The starting design was a 74-residue helical minibinder, modelled with its first and fourth helices lying against the strands and neighbouring loops of a bacterial L-2-amino-thiazoline-4-carboxylic acid hydrolase.

Target sequence: MPKLKTSLTETHHGGIVAAFYKTLAECFGKERGLDIFMTASRAYGARRGRRMAMRALRDGNPLDVTSYFAYGELLCDDEGLTDCGTYEAAPGVVHERQTDCWWAREFRAMGCAECGVDYCREIDGSILRGFNPSLGFLCAQNMHLNSSCDFYFSSPEIKEDFMETYAKRLKPGERVKREMAYHCADIYQMFGRVLGQVAPERAGEVVGKVRSMLAERYGEDFWPAVEAYDGTDFESI

Starting binder sequence: MDFEKFEKRFKPVNENFPKVVKKAFKILNEFEDKDITESDLKKELKKFEGSSEAELEVVEFIFRLFYNLFLKKE

Predicted complex (target, then binder):
């Protein structure tokens, strides 16, 4: 289901990331703001990877890169981004190259390409480490300052037919994909939790500014959609 | 895989981190045809003390990849 609509998308998820990036820098200065931003981003990524790993283990699958790709949780709308991504596999490694993505577009629209440099350099590695820290990952560059994002994933079982192999690791009915509103709530609540722990006296100010910014940008239906997940246990699989 | 094939397959890595890639392959060539462990190769990471976090990630990735494909013993 492409496009938009009444449900949240990758654009909204990127907006949350950029709003926290900007607000944290404003409130705490560039250095401390970035430390908080990266700490929360890493915690969010690790939580995603852990859910994926627990489902792979429950199913009796190995925690390799093949399972990492098969157990991905994002229910993305990629129809508007055709011909922007490739995957090239060789023994032990798969190279993901992307020349466009909804996160990059929203970061630029919000005047915050540097957010993408910091977030995308770390977030995929954080998810992979949450899944299995023994797997190899490298962000060689990202599209926020270069022509493309170039990510490498490494584990011993990868061969040239990787794209067929990972597609067969799970039956279609066994895949757990969650709508982007779930992922928006997950990351929003993680930033709130980290702020409440490391800067409790200013957490309300930061969250309030983020909420005002995104309500103005995305309209009055945005926060109700995120808040529909207020009772969610994001550690649950 | 040799350095020439690495350059072609991993062009963005070579373009962004040329010095550490070159140094890493010098070290890997010293282990060619030797019976070594992953722990032996991890000790070589000490030769990169003073490198940035990004540079160390590149080196660790290269060492892990080549250990698993070419240096790993059954």
């Amino acid at each position: 289901m492409p496009k938009l609509k009444t449900s949240l998308t990758e654009t909204h998820h990127g907006g949350i990331v950029a709003a926290f990036y900007k607000t944290l820098a404003e409130c705490f200065g560039k250095e401390r703001g970035l430390d908080i931003f990266m700490t929360a981003s890493r915690a969010y990524g690790a939580r995603r990877g852990r859910r994926m790993a627990m489902r792979a283990l429950r199913d009796g699958n190995p925690l390799d890169v093949t399972s990492y790709f098969a157990y991905g949780e994002l229910l993305c709308d990629d129809e508007g981004l055709t011909d922007c991504g490739t995957y090239e596999a060789a023994p032990g490694v798969v190279h993901e190259r992307q020349t466009d993505c909804w996160w990059a577009r929203e970061f630029r629209a919000m005047g915050c390409a540097e957010c993408g440099v910091d977030y995308c350099r770390e977030i995929d590695g954080s998810i992979l480490r949450g899944f299995n820290p023994s797997l190899g990952f490298l962000c060689a560059q990202n599209m926020h300052l270069n022509s493309s994002c170039d990510f490498y994933f490494s584990s011993p079982e990868i061969k040239e037919d990787f794209m067929e192999t990972y597609a067969k690791r799970l039956k279609p009915g066994e895949r757990v994909k969650r709508e982007m509103a779930y992922h928006c709530a997950d990351i929003y609540q993680m930033f709130g939790r980290v702020l409440g722990q490391v800067a409790p006296e200013r957490a309300g100010e930061v969250v309030g500014k983020v909420r005002s910014m995104l309500a103005e940008r995305y309209g009055e239906d945005f926060w109700p959609a995120v808040e529909a997940y207020d009772g969610t246990d994001f550690e649950s699989i | 895989m040799d350095f020439e094939k690495f350059e072609k397959r991993f062009k963005p890595v070579n373009e962004n981190f040329p010095k550490v890639v070159k140094k890493a392959f010098k070290i890997l060539n010293e282990f060619e045809d030797k019976d070594i462990t992953e722990s032996d190769l991890k000790k070589e990471l000490k030769k990169f003390e003073g490198s940035s976090e990004a540079e160390l990630e590149v080196v660790e990735f290269i060492f892990r990849l080549f250990y698993n494909l070419f240096l790993k013993k059954e």

All structures and outcomes were computed rather than measured, with each binding change reflecting how a structure prediction model scored the variant's interface.

On binder helix 1, Arg9 rested against target Ala90, Phe10 against Val93 and Tyr152, Pro12 against Gln141 and Asp150, and Val13 against Leu138 and Tyr152, while Asn16 hydrogen-bonded to Gln141. On helix 4, Phe61 covered target Gly136, Phe137, Leu138, Tyr152 and Ser154. Around it, binder Val58 met target Leu138, Arg64 bonded to the backbone of Ser134, Asn68 touched Pro156 and Leu69 touched Pro91. Binder Glu57 lay near the like charge of target Glu122. Each step was made from, and compared with, the best design so far, called the parent sequence.

Step 1 put leucine in place of Val13, isoleucine in place of Leu65 and glutamine in place of Asn68, and scored below the parent sequence. The variant could not be placed reliably, so its contacts were unknown. The longer leucine may have fitted poorly against target Leu138 and Tyr152, but either helix 4 substitution could also have been responsible.

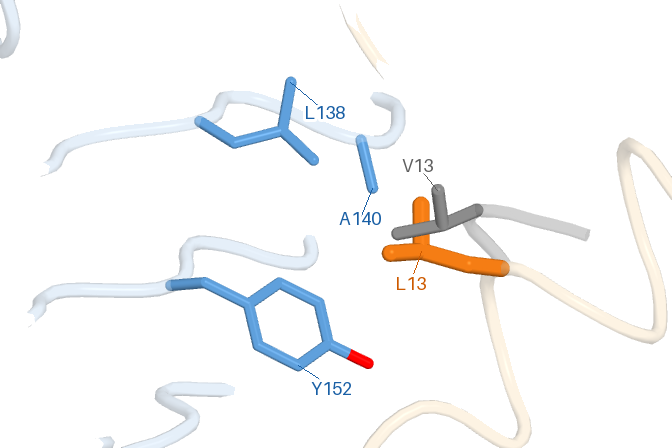
Leucine in place of Val13 beside target Leu138, Ala140 and Tyr152, with the old side chain gray, the new one orange and target residues blue. Only one of the repeated predictions is pictured each time, with dashes for its possible hydrogen bonds; the text goes by what most predictions agree on, which may be fewer bonds.

Step 2 tried isoleucine in place of Phe10 and asparagine in place of Phe61. Predicted affinity decreased sharply. Both rings had leaned on target Tyr152, and no dependable arrangement emerged without them. A small polar amide was probably a poor replacement for the broad, flat face of Phe61, though the two effects could not be separated.

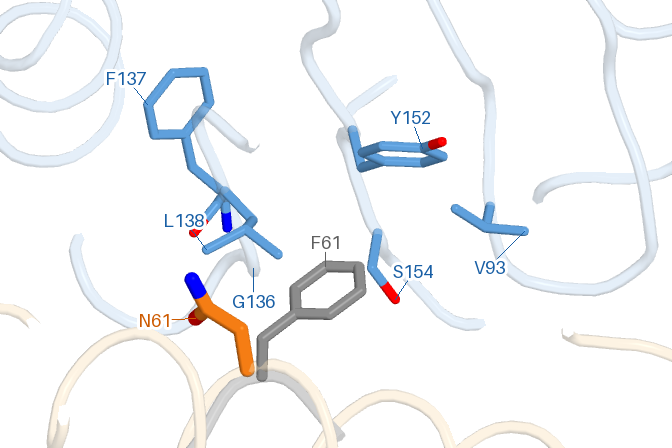
Asparagine in place of Phe61, overlaid on the parent's pose, with target Val93, Leu138, Tyr152 and Ser154.

Step 3 combined alanine in place of Pro12, proline in place of Ala54, lysine in place of Glu57 and arginine in place of Leu69, for a large predicted loss. The binder's position became uncertain. Lysine might have eased repulsion from target Glu122, but proline could have disturbed helix 4, and arginine brought charge to a nonpolar contact with target Pro91.

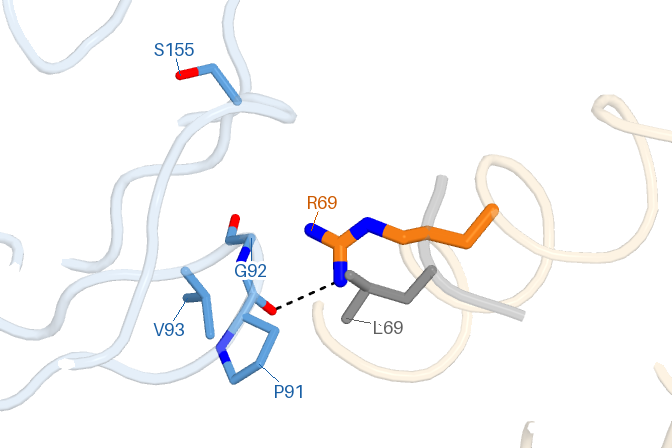
Arginine in place of Leu69, near target Pro91, Gly92, Val93 and Ser155.

With isoleucine in place of Val58 and histidine in place of Phe61, step 4 was far inferior by the score. Both original residues had touched target Leu138, and the new contacts could not be trusted. Histidine kept a ring, but a smaller, more polar one that plausibly suited this largely nonpolar patch less well.

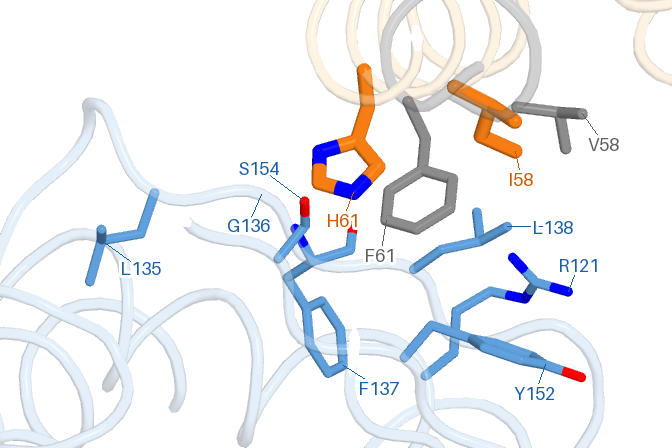
Histidine in place of Phe61 and isoleucine in place of Val58, overlaid on the parent's pose, with target Arg121, Leu138 and Tyr152.

Step 5 introduced tryptophan in place of Phe10, leucine in place of Asn16, and isoleucine in place of both Phe61 and Asn68. It scored far below the parent sequence, without a settled placement. Leucine could not reproduce the side-chain hydrogen bond to target Gln141, and branched isoleucine probably could not lie across the strands as Phe61 had.

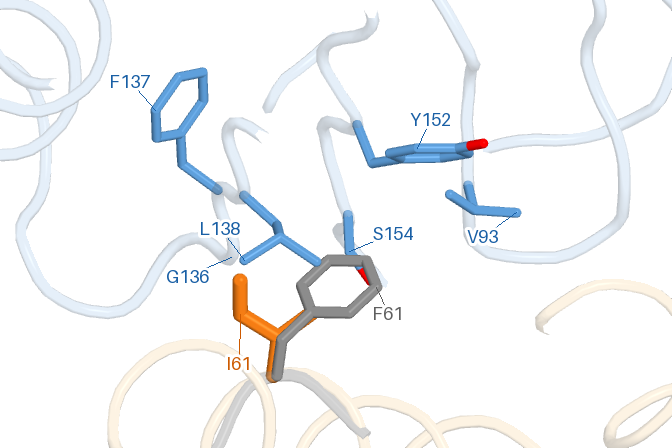
Isoleucine in place of Phe61, overlaid on the parent's pose, with target Gly136, Phe137, Leu138 and Tyr152.

In step 6, histidine in place of Phe17, aspartate in place of Phe61 and threonine in place of Asn68 brought a large predicted loss. Binder Phe17, in a loop, had only grazed target Ala140. The cost of burying a charge at position 61 seemed a likelier cause, although no reliable structure was available to confirm it.

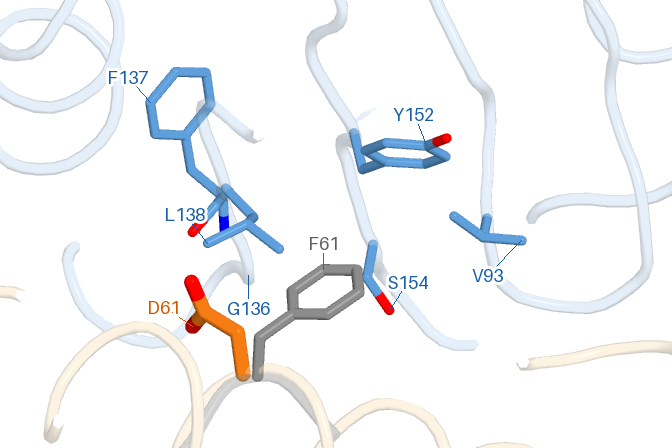
Aspartate in place of Phe61, overlaid on the parent's pose, with target Val93, Leu138, Tyr152 and Ser154.

Step 7 used valine in place of Arg9, leucine in place of Phe61 and tryptophan in place of Leu69, and was inferior by the score. Its docking was also uncertain. The loss was milder than in the earlier steps that replaced Phe61, perhaps because leucine preserved some hydrophobic cover over target Leu138 and Tyr152, but the accompanying substitutions differed too.

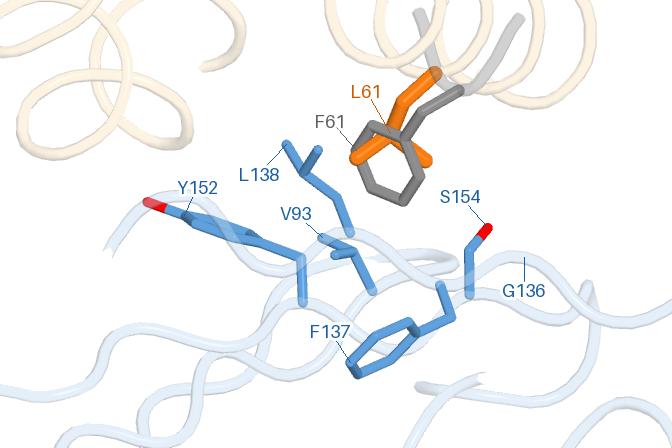
Leucine in place of Phe61, among target Val93, Phe137, Leu138 and Tyr152.

Step 8 put leucine in place of Asn68 and valine in place of Leu69, and predicted affinity increased. Both new residues only brushed their target partners, Pro156 and Pro91 respectively, while binder Leu65 settled more firmly against target Val93. Helix 4 may have seated better, although the contacts explained little of the gain. Both substitutions entered the parent sequence.

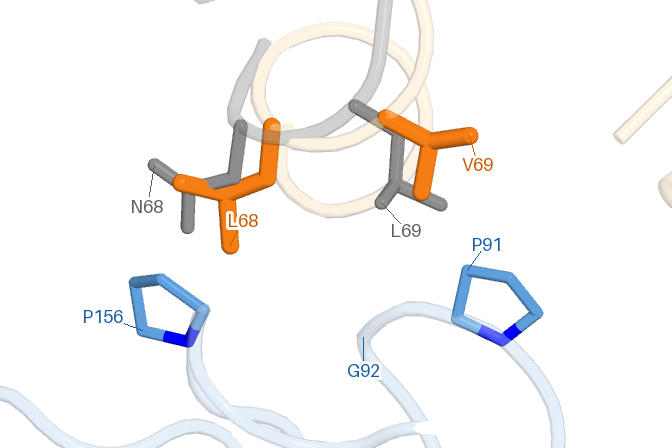
Leucine in place of Asn68 and valine in place of Leu69, with target Pro91, Gly92 and Pro156.

Step 9, with phenylalanine in place of Pro12 and lysine in place of Leu68, scored far below the parent sequence. Binder Pro12 had by then been in only light contact with target His95, Asp150 and Tyr152, as had Leu68 with target Pro156. With no trustworthy placement, it was unclear whether the bulky ring, the new charge or their combination was at fault.

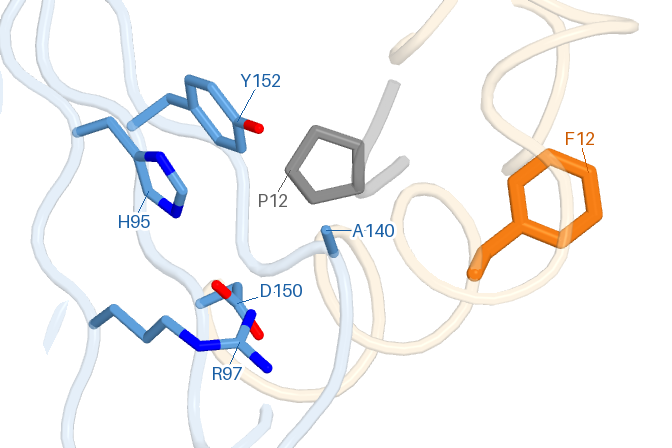
Phenylalanine in place of Pro12, overlaid on the parent's pose, with target His95, Asp150 and Tyr152.

Step 10 brought glutamine in place of Arg9, alanine in place of Pro12 and tryptophan in place of Leu65. The result was a predicted gain, and all three were carried forward. Binder Gln9 met target Val93, giving up arginine's contact with Ala90 and the backbone hydrogen bond it had made to Tyr152 in the parent. Binder Ala12 now made a backbone bond to that tyrosine and nestled against it and Asp150, possibly helped by the removal of proline's constraining ring. Binder Trp65 kept leucine's contacts with target Gly92 and Val93 and added a hydrogen bond to the Pro91 backbone, which an indole can donate and a leucine side chain cannot. The unchanged binder Lys11 also gained a salt bridge with target Glu88 and contact with His95.

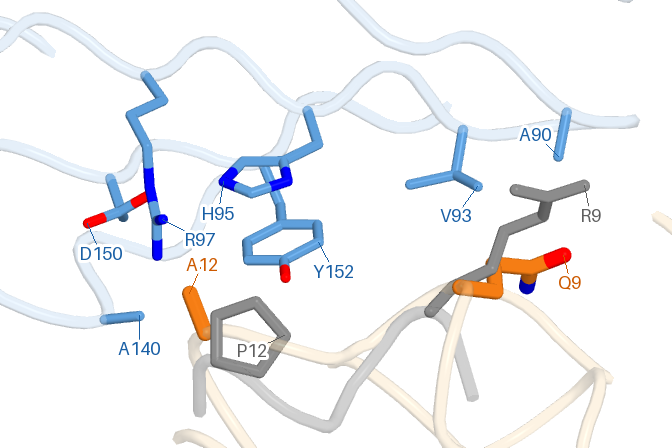
Alanine in place of Pro12 and glutamine in place of Arg9, with target Ala90, Val93, Asp150 and Tyr152.

Step 11 paired tryptophan in place of Glu15 with isoleucine in place of Trp65, and predicted affinity decreased steeply. The model offered no firm arrangement. Isoleucine could not supply the indole's bond to target Pro91, a plausible cost, while position 15 took on a large ring where glutamate had only skimmed target Arg97.

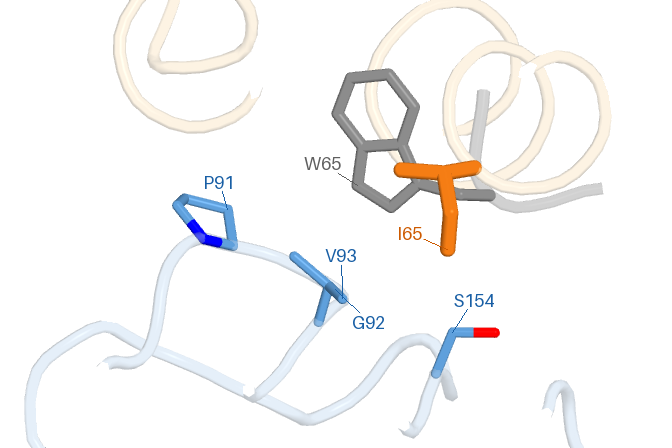
Isoleucine in place of Trp65, beside target Pro91, Gly92, Val93 and Ser154.

Step 12 tested glutamate in place of Ala12, arginine in place of Glu15 and tyrosine in place of Phe61. It was far inferior by the score, and its contacts were unresolved. Glutamate may have been repelled by target Asp150, and arginine by target Arg97. Tyrosine's added hydroxyl might also have crowded the Phe61 site, but the charge changes prevented a separate verdict on it.

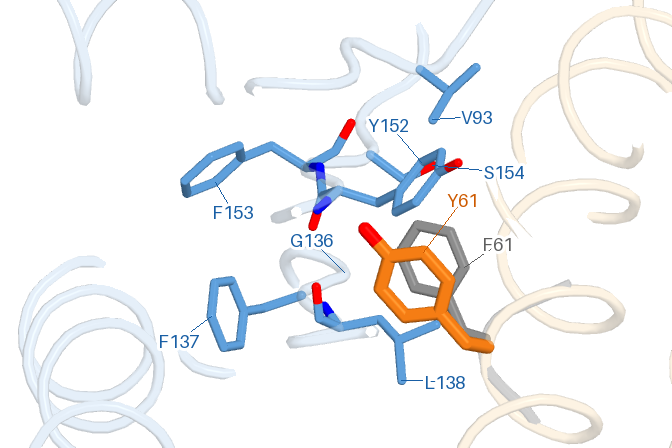
Tyrosine in place of Phe61, overlaid on the parent's pose, with target Leu138, Tyr152, Phe153 and Ser154.

Step 13 put glycine in place of Gln9, phenylalanine in place of Ala12, isoleucine in place of Val13 and tyrosine in place of Val21. It scored above the parent sequence and replaced it. Binder Phe12 retained alanine's interactions and reached further, to target His95, Ala140 and Gln141. Binder Ile13 stayed against target Tyr152 and added its own backbone hydrogen bond to it. Gly9 made only glancing contacts, and Tyr21, on binder helix 2, made no lasting ones. Elsewhere, binder Leu68 gained target Ser154, while Phe10 lost Tyr152 and Lys11 lost Glu88 and His95.

Phenylalanine at position 12 had been part of a large loss in step 9, so its context evidently mattered. Glycine may have let helix 1 approach more closely here, or the lysine at position 68 may have caused that earlier loss.

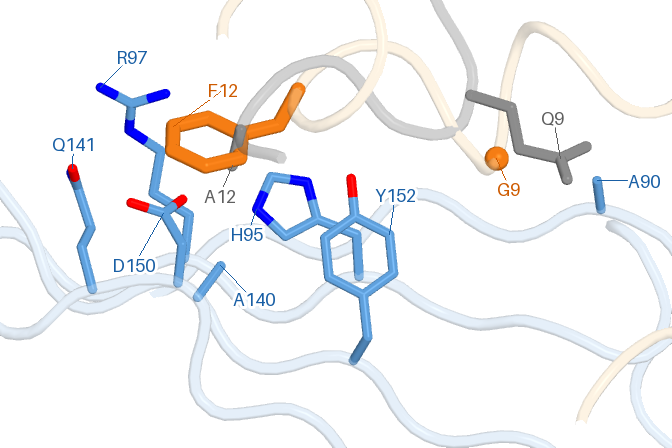
Phenylalanine in place of Ala12 and glycine in place of Gln9, with target His95, Ala140, Gln141, Asp150 and Tyr152.

In step 14, glutamate in place of Lys5, glutamine in place of Gly9, alanine in place of Trp65 and asparagine in place of Leu68 gave a predicted loss. Binder Asn68 formed hydrogen bonds with target Ser154, and Gln9 returned to Val93, while Glu5 had no consistent partner. However, binder Ala65 lost the bond to target Pro91 and scarcely reached Val93 and Ser154. On helix 1, Phe6 left target Pro91, Phe10 left Val93, and Phe12 lost its backbone bond to Tyr152. The new contacts apparently did not compensate for these losses.

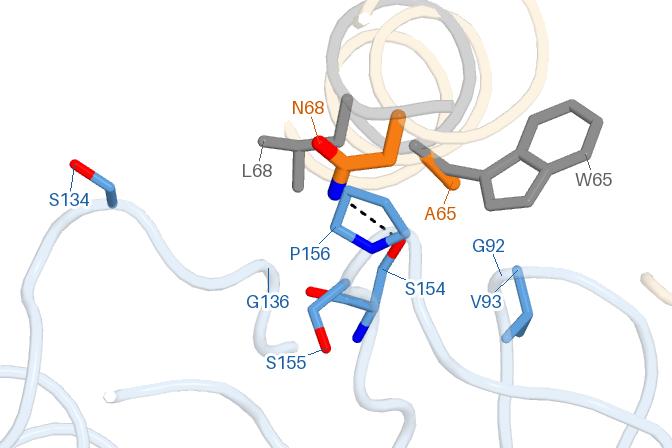
Asparagine in place of Leu68 and alanine in place of Trp65, with target Val93, Ser154, Ser155 and Pro156.

Step 15 restored two starting residues, valine in place of Ile13 and leucine in place of Trp65, and scored far below the parent sequence. Val13 still lay against target Tyr152, and Leu65 against target Gly92, Val93 and Ser154. Yet the hydrogen bond to target Pro91 disappeared, as did the backbone bonds from binder positions 12 and 13 to Tyr152. A new salt bridge from binder Lys5 to target Glu160 did not offset this, which suggested that the hydrogen bonds mattered beyond simple nonpolar contact.

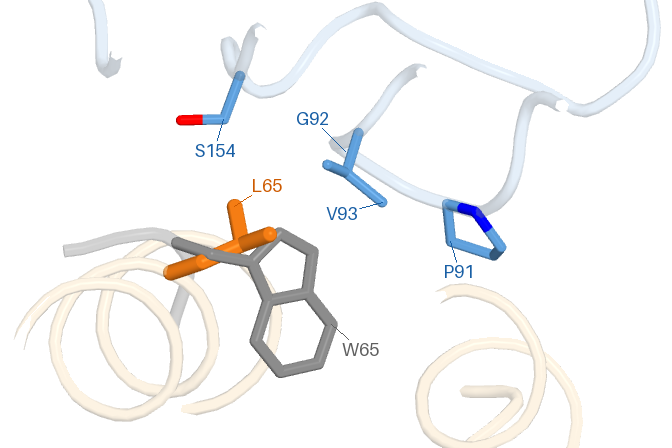
Leucine in place of Trp65, beside target Pro91, Gly92, Val93 and Ser154.

Step 16 put methionine in place of Glu57 and alanine in place of Arg64, leaving predicted affinity about unchanged. Binder Met57 exchanged the parent's salt bridge with target Arg121 for nonpolar contact with Leu138, and Ala64 gave up the bond to target Ser134. Either these polar interactions contributed little or methionine made up for them. The parent sequence was retained.

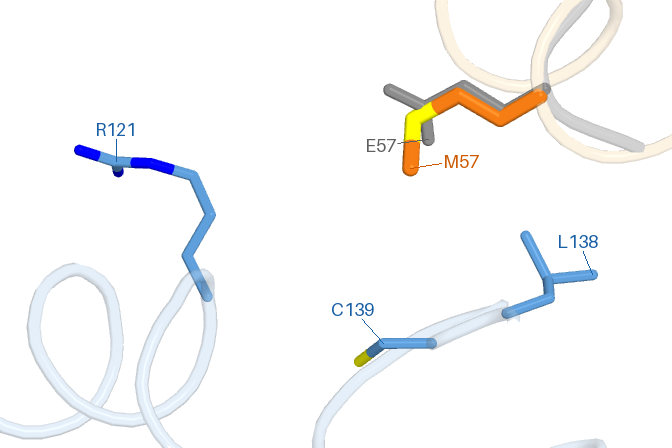
Methionine in place of Glu57, near target Arg121, Leu138 and Cys139.

The best design was the one from step 13, which scored far above the start and had a confidently predicted interface. It differed from the start by carrying Gly9, Phe12, Ile13, Tyr21, Trp65, Leu68 and Val69.

Final binder sequence: MDFEKFEKGFKFINENFPKVYKKAFKILNEFEDKDITESDLKKELKKFEGSSEAELEVVEFIFRWFYLVFLKKE

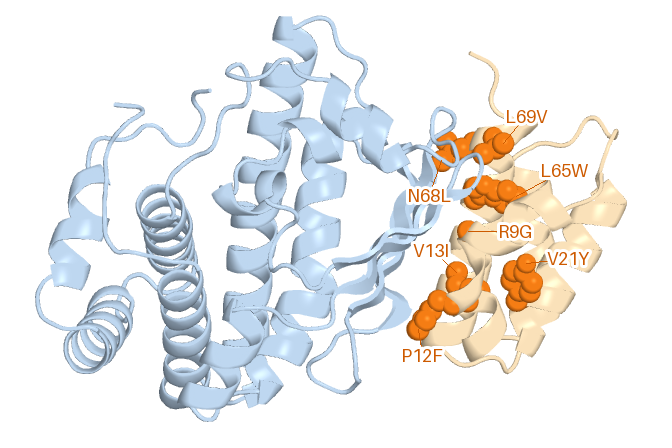
The final complex, with the target pale blue, the binder pale orange and side chains that differ from the start as orange spheres.

The predictions favored a binder that covered the target's strands with aromatic side chains and secured them with hydrogen bonds involving the backbone. On helix 1, that meant Phe12 spread between target His95, Gln141 and Asp150, with Ile13 beside it and both bonded through the backbone to target Tyr152. This arrangement came with a small glycine at position 9, and with binder Phe6 and Phe10 against target Pro91 and Val93. On helix 4, the predictions favored phenylalanine at 61 over target Leu138 and Tyr152, and tryptophan at 65 to cover target Val93 while bonding to the Pro91 backbone. Modest nonpolar residues suited positions 68 and 69, whereas the charges at 57 and 64 could be removed together.

The substitutions to avoid were replacements of Phe61 or Trp65, every one of which accompanied a predicted loss, and more tentatively a proline within helix 4, an acid facing target Asp150, or a positive charge at 68 or 69. Because no substitution was tested alone, the predictions supported these choices as combinations more firmly than one by one.